# Reading a minibinder interface, one question at a time

A proline in a loop of our target, a peptidyl-prolyl cis-trans isomerase from candidate-phyla bacteria, offers its ring to an approaching protein. The same site includes a methionine and a phenylalanine on strands, and loops carrying both kinds of charge. What should a 65-residue helical minibinder set against such a surface?

Target sequence: MVKISGPFGSIARSELADSKFVTLQTTEGDIKLELDVKNTPKTAANFVLLAGKDFYNGVKFHRIMKDFMVQSGDPNSKDDDPANDGQGGPGYQFDNEKITGEYTRGTLAMANAGENTNGSQFFIMHKDTNLPKNYVIFGHVVEGLDVLDKIAETPVKDNGQGEVSQPTKDVVINKVILSSE

Starting binder: KKSFADYLNLLFKAAEEKDAEKIKEILREAVKEGGYRAESYRFIFGEAGLDEAKEVVEEFLKEIQ

Every structure and binding outcome here is a computer prediction, with nothing measured. Each variant is compared with the baseline, meaning the best design so far, and all replacements are in the binder.

## 1. F12K

F12, on the binder's first helix, rests against target T129, N130, L131 and P132. Does F12K improve binding?

No, predicted binding is far worse, and the variant has no reliable pose. A flexible, charged lysine is probably a poor substitute for a flat ring against this loop.

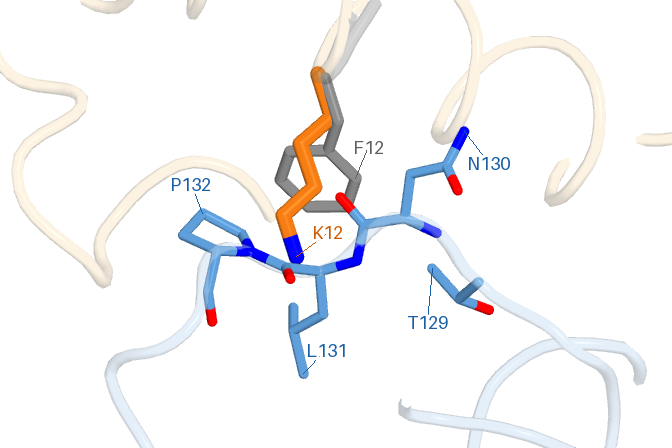
F12K is laid onto the earlier pose, with the old side chain gray, the new one orange, and target T129 to P132 blue. Only one of the repeated predictions is pictured each time, with dashes for its possible hydrogen bonds; the description keeps to bonds found in a majority of the models.

## 2. R37Y and E39P

On binder helix 3, R37 forms a salt bridge with target D158, while E39 grazes target G162. Do R37Y and E39P impair binding?

Yes, modelled binding is impaired, and no clear pose emerges. Tyrosine cannot keep the salt bridge and proline may distort the helix, but we cannot separate their effects.

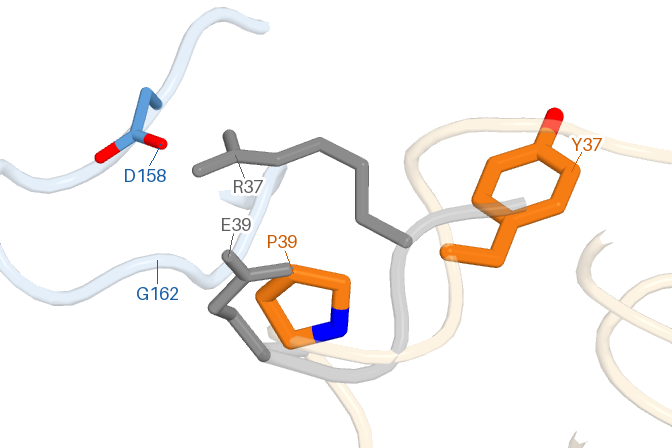
R37Y and E39P are laid onto the earlier pose beside target D158 and G162.

## 3. A5R and F43Q

Binder A5 sits against target D67, and binder F43 against target Q161 and E163. Should A5R and F43Q go into affinity maturation?

No; they seem to undermine predicted binding severely, leaving the pose uncertain. Arginine may crowd the space alanine occupied, although the glutamine could also be responsible.

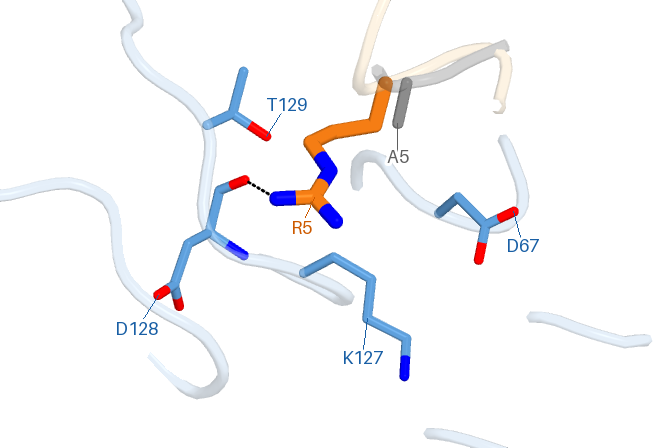
A5R is shown with target D67, K127, D128 and T129.

## 4. I44V

Binder I44 meets the hydrophobic strand residues M65 and F68 of the target. Is I44V a gain, a loss or neutral?

It is a predicted gain, and joins the baseline. Valine touches the same two residues, so the contacts do not explain the improvement. Perhaps a side chain one carbon smaller fits more comfortably.

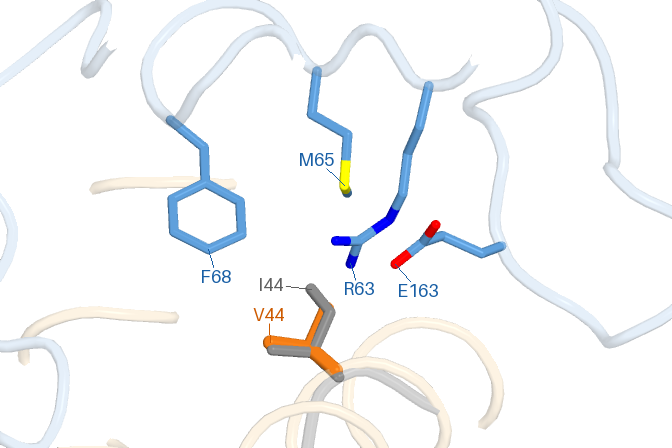
I44V is shown with target R63, M65, F68 and E163.

## 5. F43R

The binder's F43 ring lies against polar target residues Q161 and E163. Suppose a colleague expects F43R to bind more poorly. Do you agree?

The prediction is stronger binding, and we keep F43R. The arginine forms a salt bridge with target E163 and lies against target R63, which gains a salt bridge with binder E47. These pairings plausibly outweigh the repulsion between the two arginines.

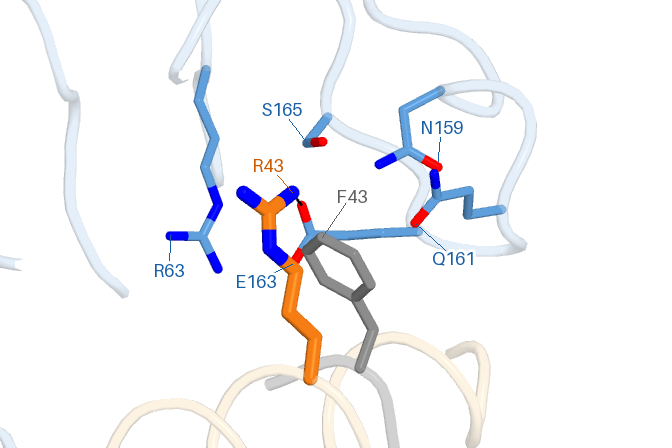
F43R is shown with target R63, Q161 and E163.

## 6. A5H, L8Y and E39Q

Binder A5 shares a backbone hydrogen bond with target D67 and touches target K127. Binder L8 contacts target F68 and T129, and binder E39 contacts target G162. What do A5H, L8Y and E39Q do to engagement?

Engagement is probably far weaker, as computed, with no trustworthy pose. Larger rings at positions 5 and 8 may push helix 1 away, though no single replacement can be blamed.

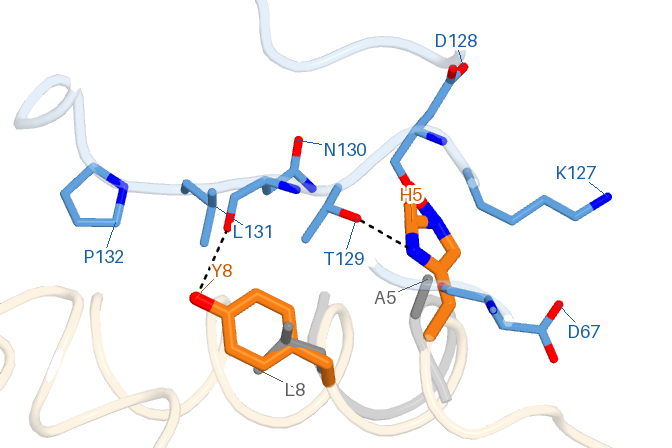
A5H and L8Y are shown with target D67 and K127 to P132.

## 7. Y36H

Y36, on binder helix 3, makes no lasting contact with the target. Does Y36H improve binding?

No, it makes predicted binding much worse. Histidine makes no lasting contact either, yet binder A5 loses its hold on target D67 and K127. The effect looks indirect: tyrosine may help position the binder's helices.

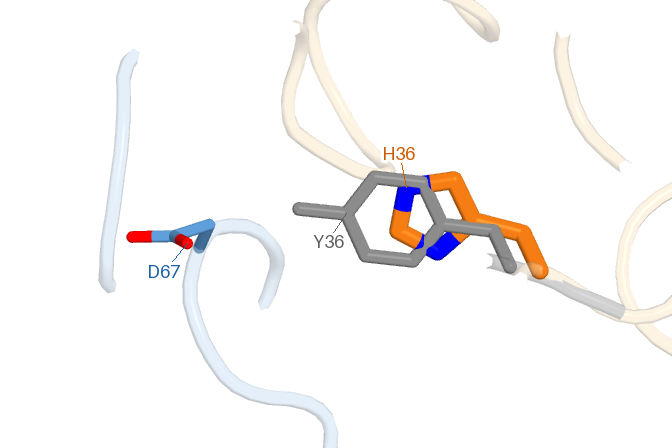
Y36H is shown with target D67.

## 8. A5S and S40N

Binder A5 lies against target D67 and K127, while binder S40 only brushes target M65, G162, E163 and V164. Do A5S and S40N impair binding?

No, they improve modelled binding, and both enter the baseline. Serine keeps alanine's contacts and adds a hydrogen bond to the target D67 backbone. Asparagine settles against target M65, E163 and V164, bonding to the V164 backbone. Short polar side chains appear to suit these available backbone groups, though either replacement could supply the gain.

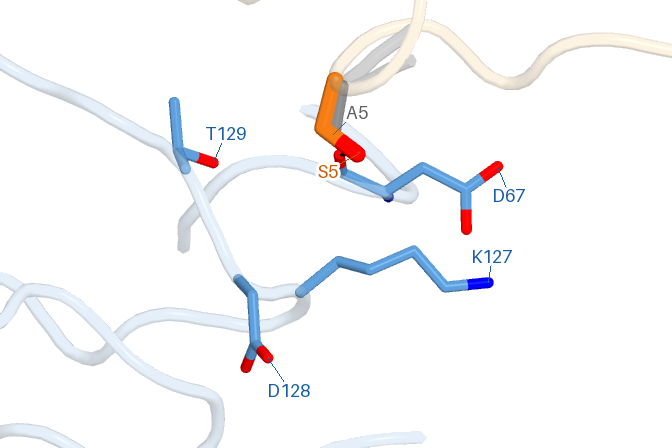
A5S is shown with target D67, K127, D128 and T129.

## 9. E16K

E16, on binder helix 1, has no consistent partner on the target. Does E16K belong in the next round?

No; it seems to weaken computed binding greatly. Lysine finds no partner either, while binder R37 loses its bridge to target D158 and binder R43 stops resting on target R63. Local contacts offer no explanation; the charge reversal may disturb the binder's own fold or electrostatics.

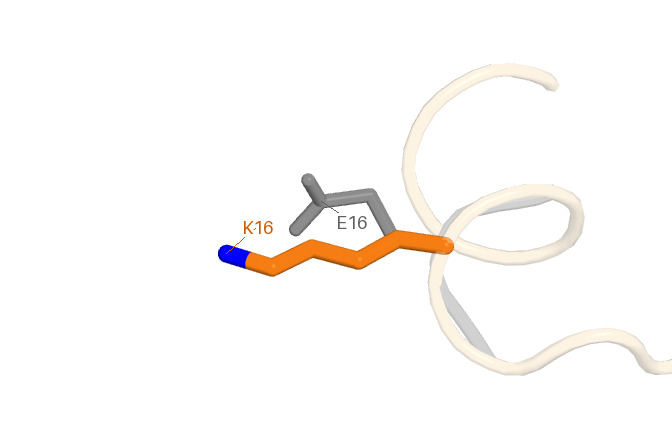
E16K is shown with no target residue near enough to draw.

## 10. Y36H

In the current baseline, binder Y36 lightly touches target D67. Is Y36H a gain, a loss or neutral in this setting?

It is again a large predicted loss. Histidine holds no stable contact, and although binder S5 gains a bond to the target D128 backbone, the bridge from binder R37 to target D158 disappears. This too suggests a supporting role for tyrosine.

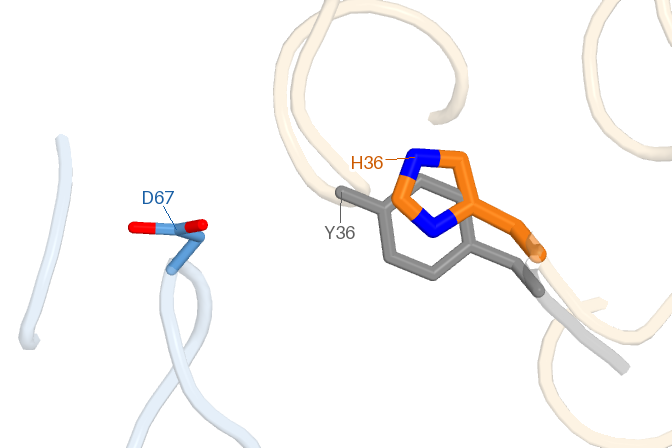
Y36H is shown beside target D67.

## 11. E39R

Binder E39 rests on target G162, close to where binder R37 pairs with target D158. Is a colleague justified in expecting E39R to bind more poorly?

Yes, predicted binding is far poorer. The new arginine keeps the G162 contact and bridges to D158, but R37 loses that bridge and binder N40 leaves target E163. Two nearby arginines may be competing for one carboxylate.

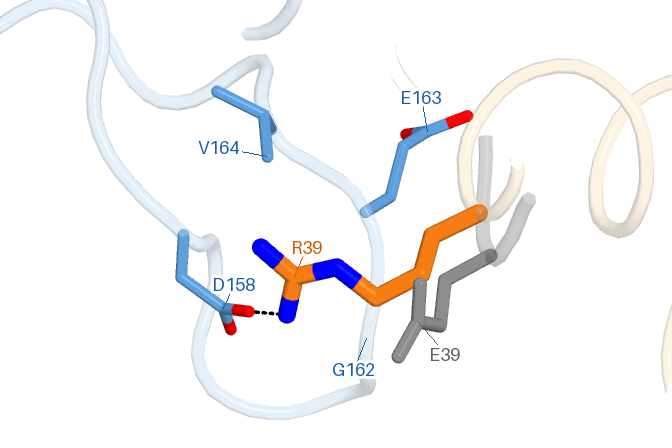
E39R is shown with target D158, G162, E163 and V164.

## 12. N9L, R43Q and A48S

Binder N9 bonds to the target N130 backbone, and binder R43 pairs with target E163. Binder A48 touches target P132 and bonds through its backbone to target N134. What follows from N9L, R43Q and A48S?

Much weaker engagement is expected, with no dependable pose. Leucine cannot make asparagine's side-chain hydrogen bond, and glutamine cannot form a salt bridge. Either may matter, and the serine's share is unknown.

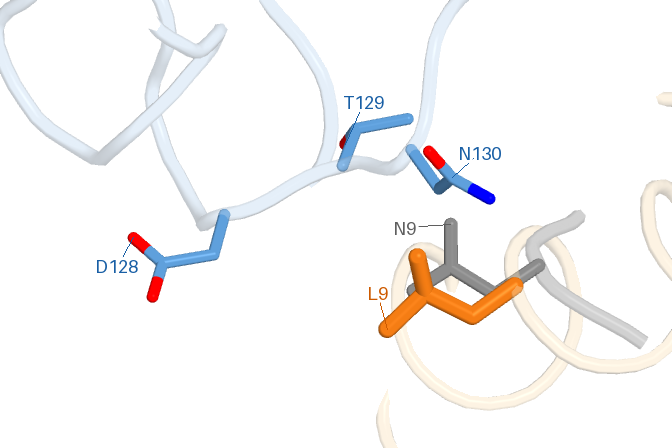
N9L is shown with target D128, T129 and N130.

## 13. S3P, F12S and E39V

S3, in the binder's opening loop, touches target D67. Binder F12 covers target N130 to P132, and binder E39 meets target G162. Do S3P, F12S and E39V improve binding?

No, computed binding falls sharply and the pose is unresolved. Losing the F12 ring is a reasonable suspect, given F12K, but the other replacements may contribute.

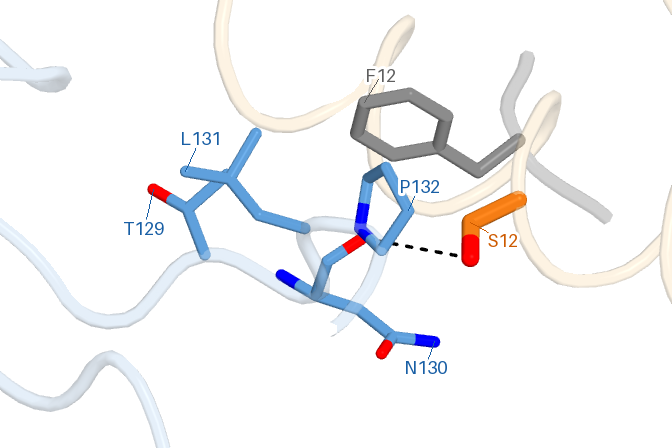
F12S is shown with target T129, N130, L131 and P132.

## 14. R37Y, E39R and A48L

Binder R37 contacts target D158 and V164, binder E39 meets target G162, and binder A48 sits by target P132 and N134. Do R37Y, E39R and A48L impair binding?

No, predicted binding improves, and all three are carried forward. Y37 has no stable target contact, R39 takes over the D158 bridge, and leucine spreads across target P132, N134 and Y135. Binder R43 trades its salt bridge for a bond to the target Q161 backbone.

Why might E39R fare differently here? Removing R37 may end the competition for D158, while leucine may add useful hydrophobic contact. The credit belongs to the combination.

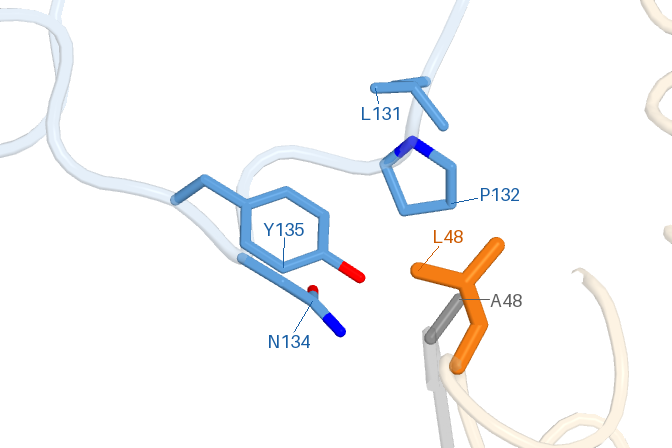
A48L is shown with target L131, P132, N134 and Y135.

## 15. Y36K and R42Q

Binder Y36 now leans on target V164, while binder R42 skims target G162. Should we take Y36K and R42Q forward?

No; they seem to reduce modelled binding. Lysine scarcely reaches V164, glutamine has no regular contact, and binder R39 loses its bridge to target D158. This fits a preference for tyrosine at 36, although R42Q may share the blame.

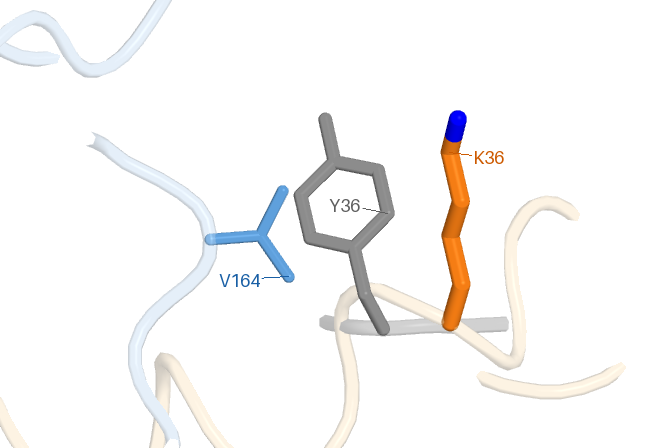
Y36K is shown with target V164.

## 16. S3R

Binder S3 touches both acidic D67 and basic K127 on the target. Would you call S3R a gain, a loss or neutral?

It is a computed loss. Arginine keeps both contacts but brings a positive charge beside K127, which loses its salt bridge with binder D6 and its contact with binder S5. Repulsion is the likely cause.

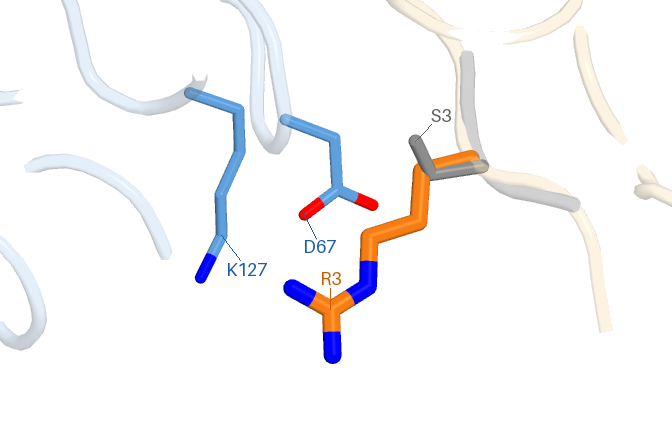
S3R is shown with target D67 and K127.

## 17. R43T

Binder R43 bonds to the target Q161 backbone and lies against target E163. Our colleague thinks R43T will bind more poorly. Is that so?

No, predicted binding is comparable, and the baseline keeps R43. Threonine touches E163 and hydrogen-bonds to it, perhaps offsetting the lost Q161 bond and the contacts that binder S3, S5 and D6 lose with target K127.

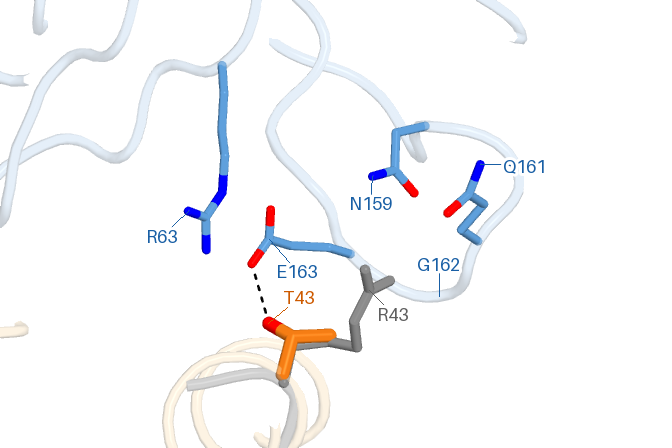
R43T is shown with target R63, Q161, G162 and E163.

## 18. S3R and F12W

Binder S3 adjoins target D67 and K127, and binder F12 lies across target N130, L131 and P132. What do you predict for S3R with F12W?

Modelled engagement is far weaker. Arginine again sits near K127, whose bridge to binder D6 is lost, and tryptophan retains only the P132 contact. Since S3R alone costs less, the larger ring probably adds to the damage by fitting this loop poorly.

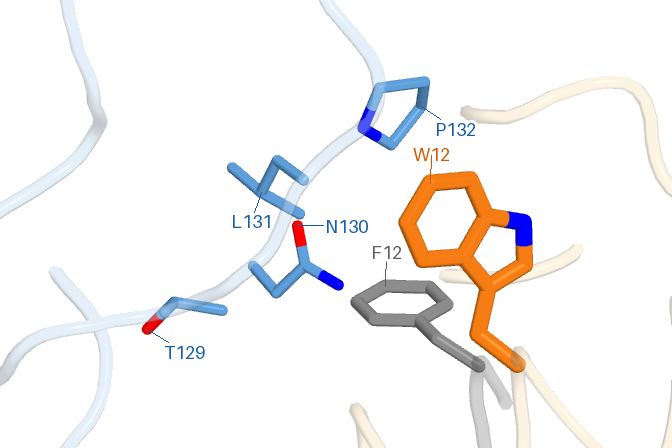
F12W is shown with target T129, N130, L131 and P132.

## What this target wants

The best design is variant 14, which carries A5S, R37Y, E39R, S40N, F43R, I44V and A48L. It is predicted to bind far better than the start, with a confidently modelled interface.

Final binder: KKSFSDYLNLLFKAAEEKDAEKIKEILREAVKEGGYYARNYRRVFGELGLDEAKEVVEEFLKEIQ

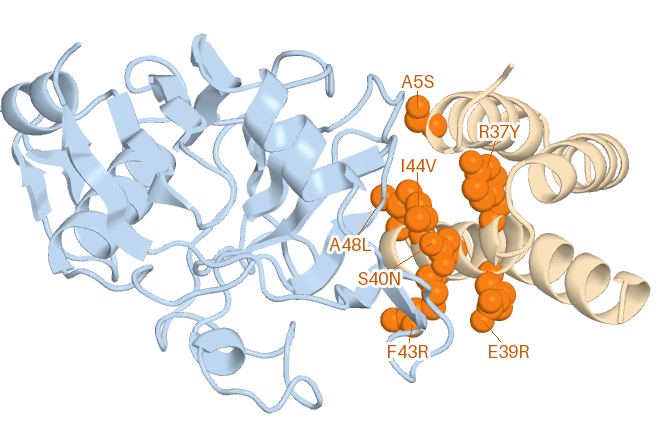
The final complex shows the target in pale blue and the binder in pale orange, with side chains that differ from the start as orange spheres.

The predictions favor hydrophobic side chains of well-matched size. Binder F4, L8 and V44 gather around target F68, while binder F12 and L48 share target P132. The most direct evidence supports phenylalanine at 12 and valine over isoleucine at 44.

Around these, they favor short polar side chains that bond to the target's backbone: binder S5, N9 and N40 reach target D67, N130 and V164, respectively. Binder D6, R39 and E47 supply opposite charges for target K127, D158 and R63. Position 43 accepts arginine or threonine, each able to make a polar bond to the loop carrying target E163.

They disfavor arginine at binder position 3, arginines at both 37 and 39, and possibly bulky residues at 5 and 8. They also favor keeping binder E16 and Y36, since even a residue with little or no target contact can be costly to replace.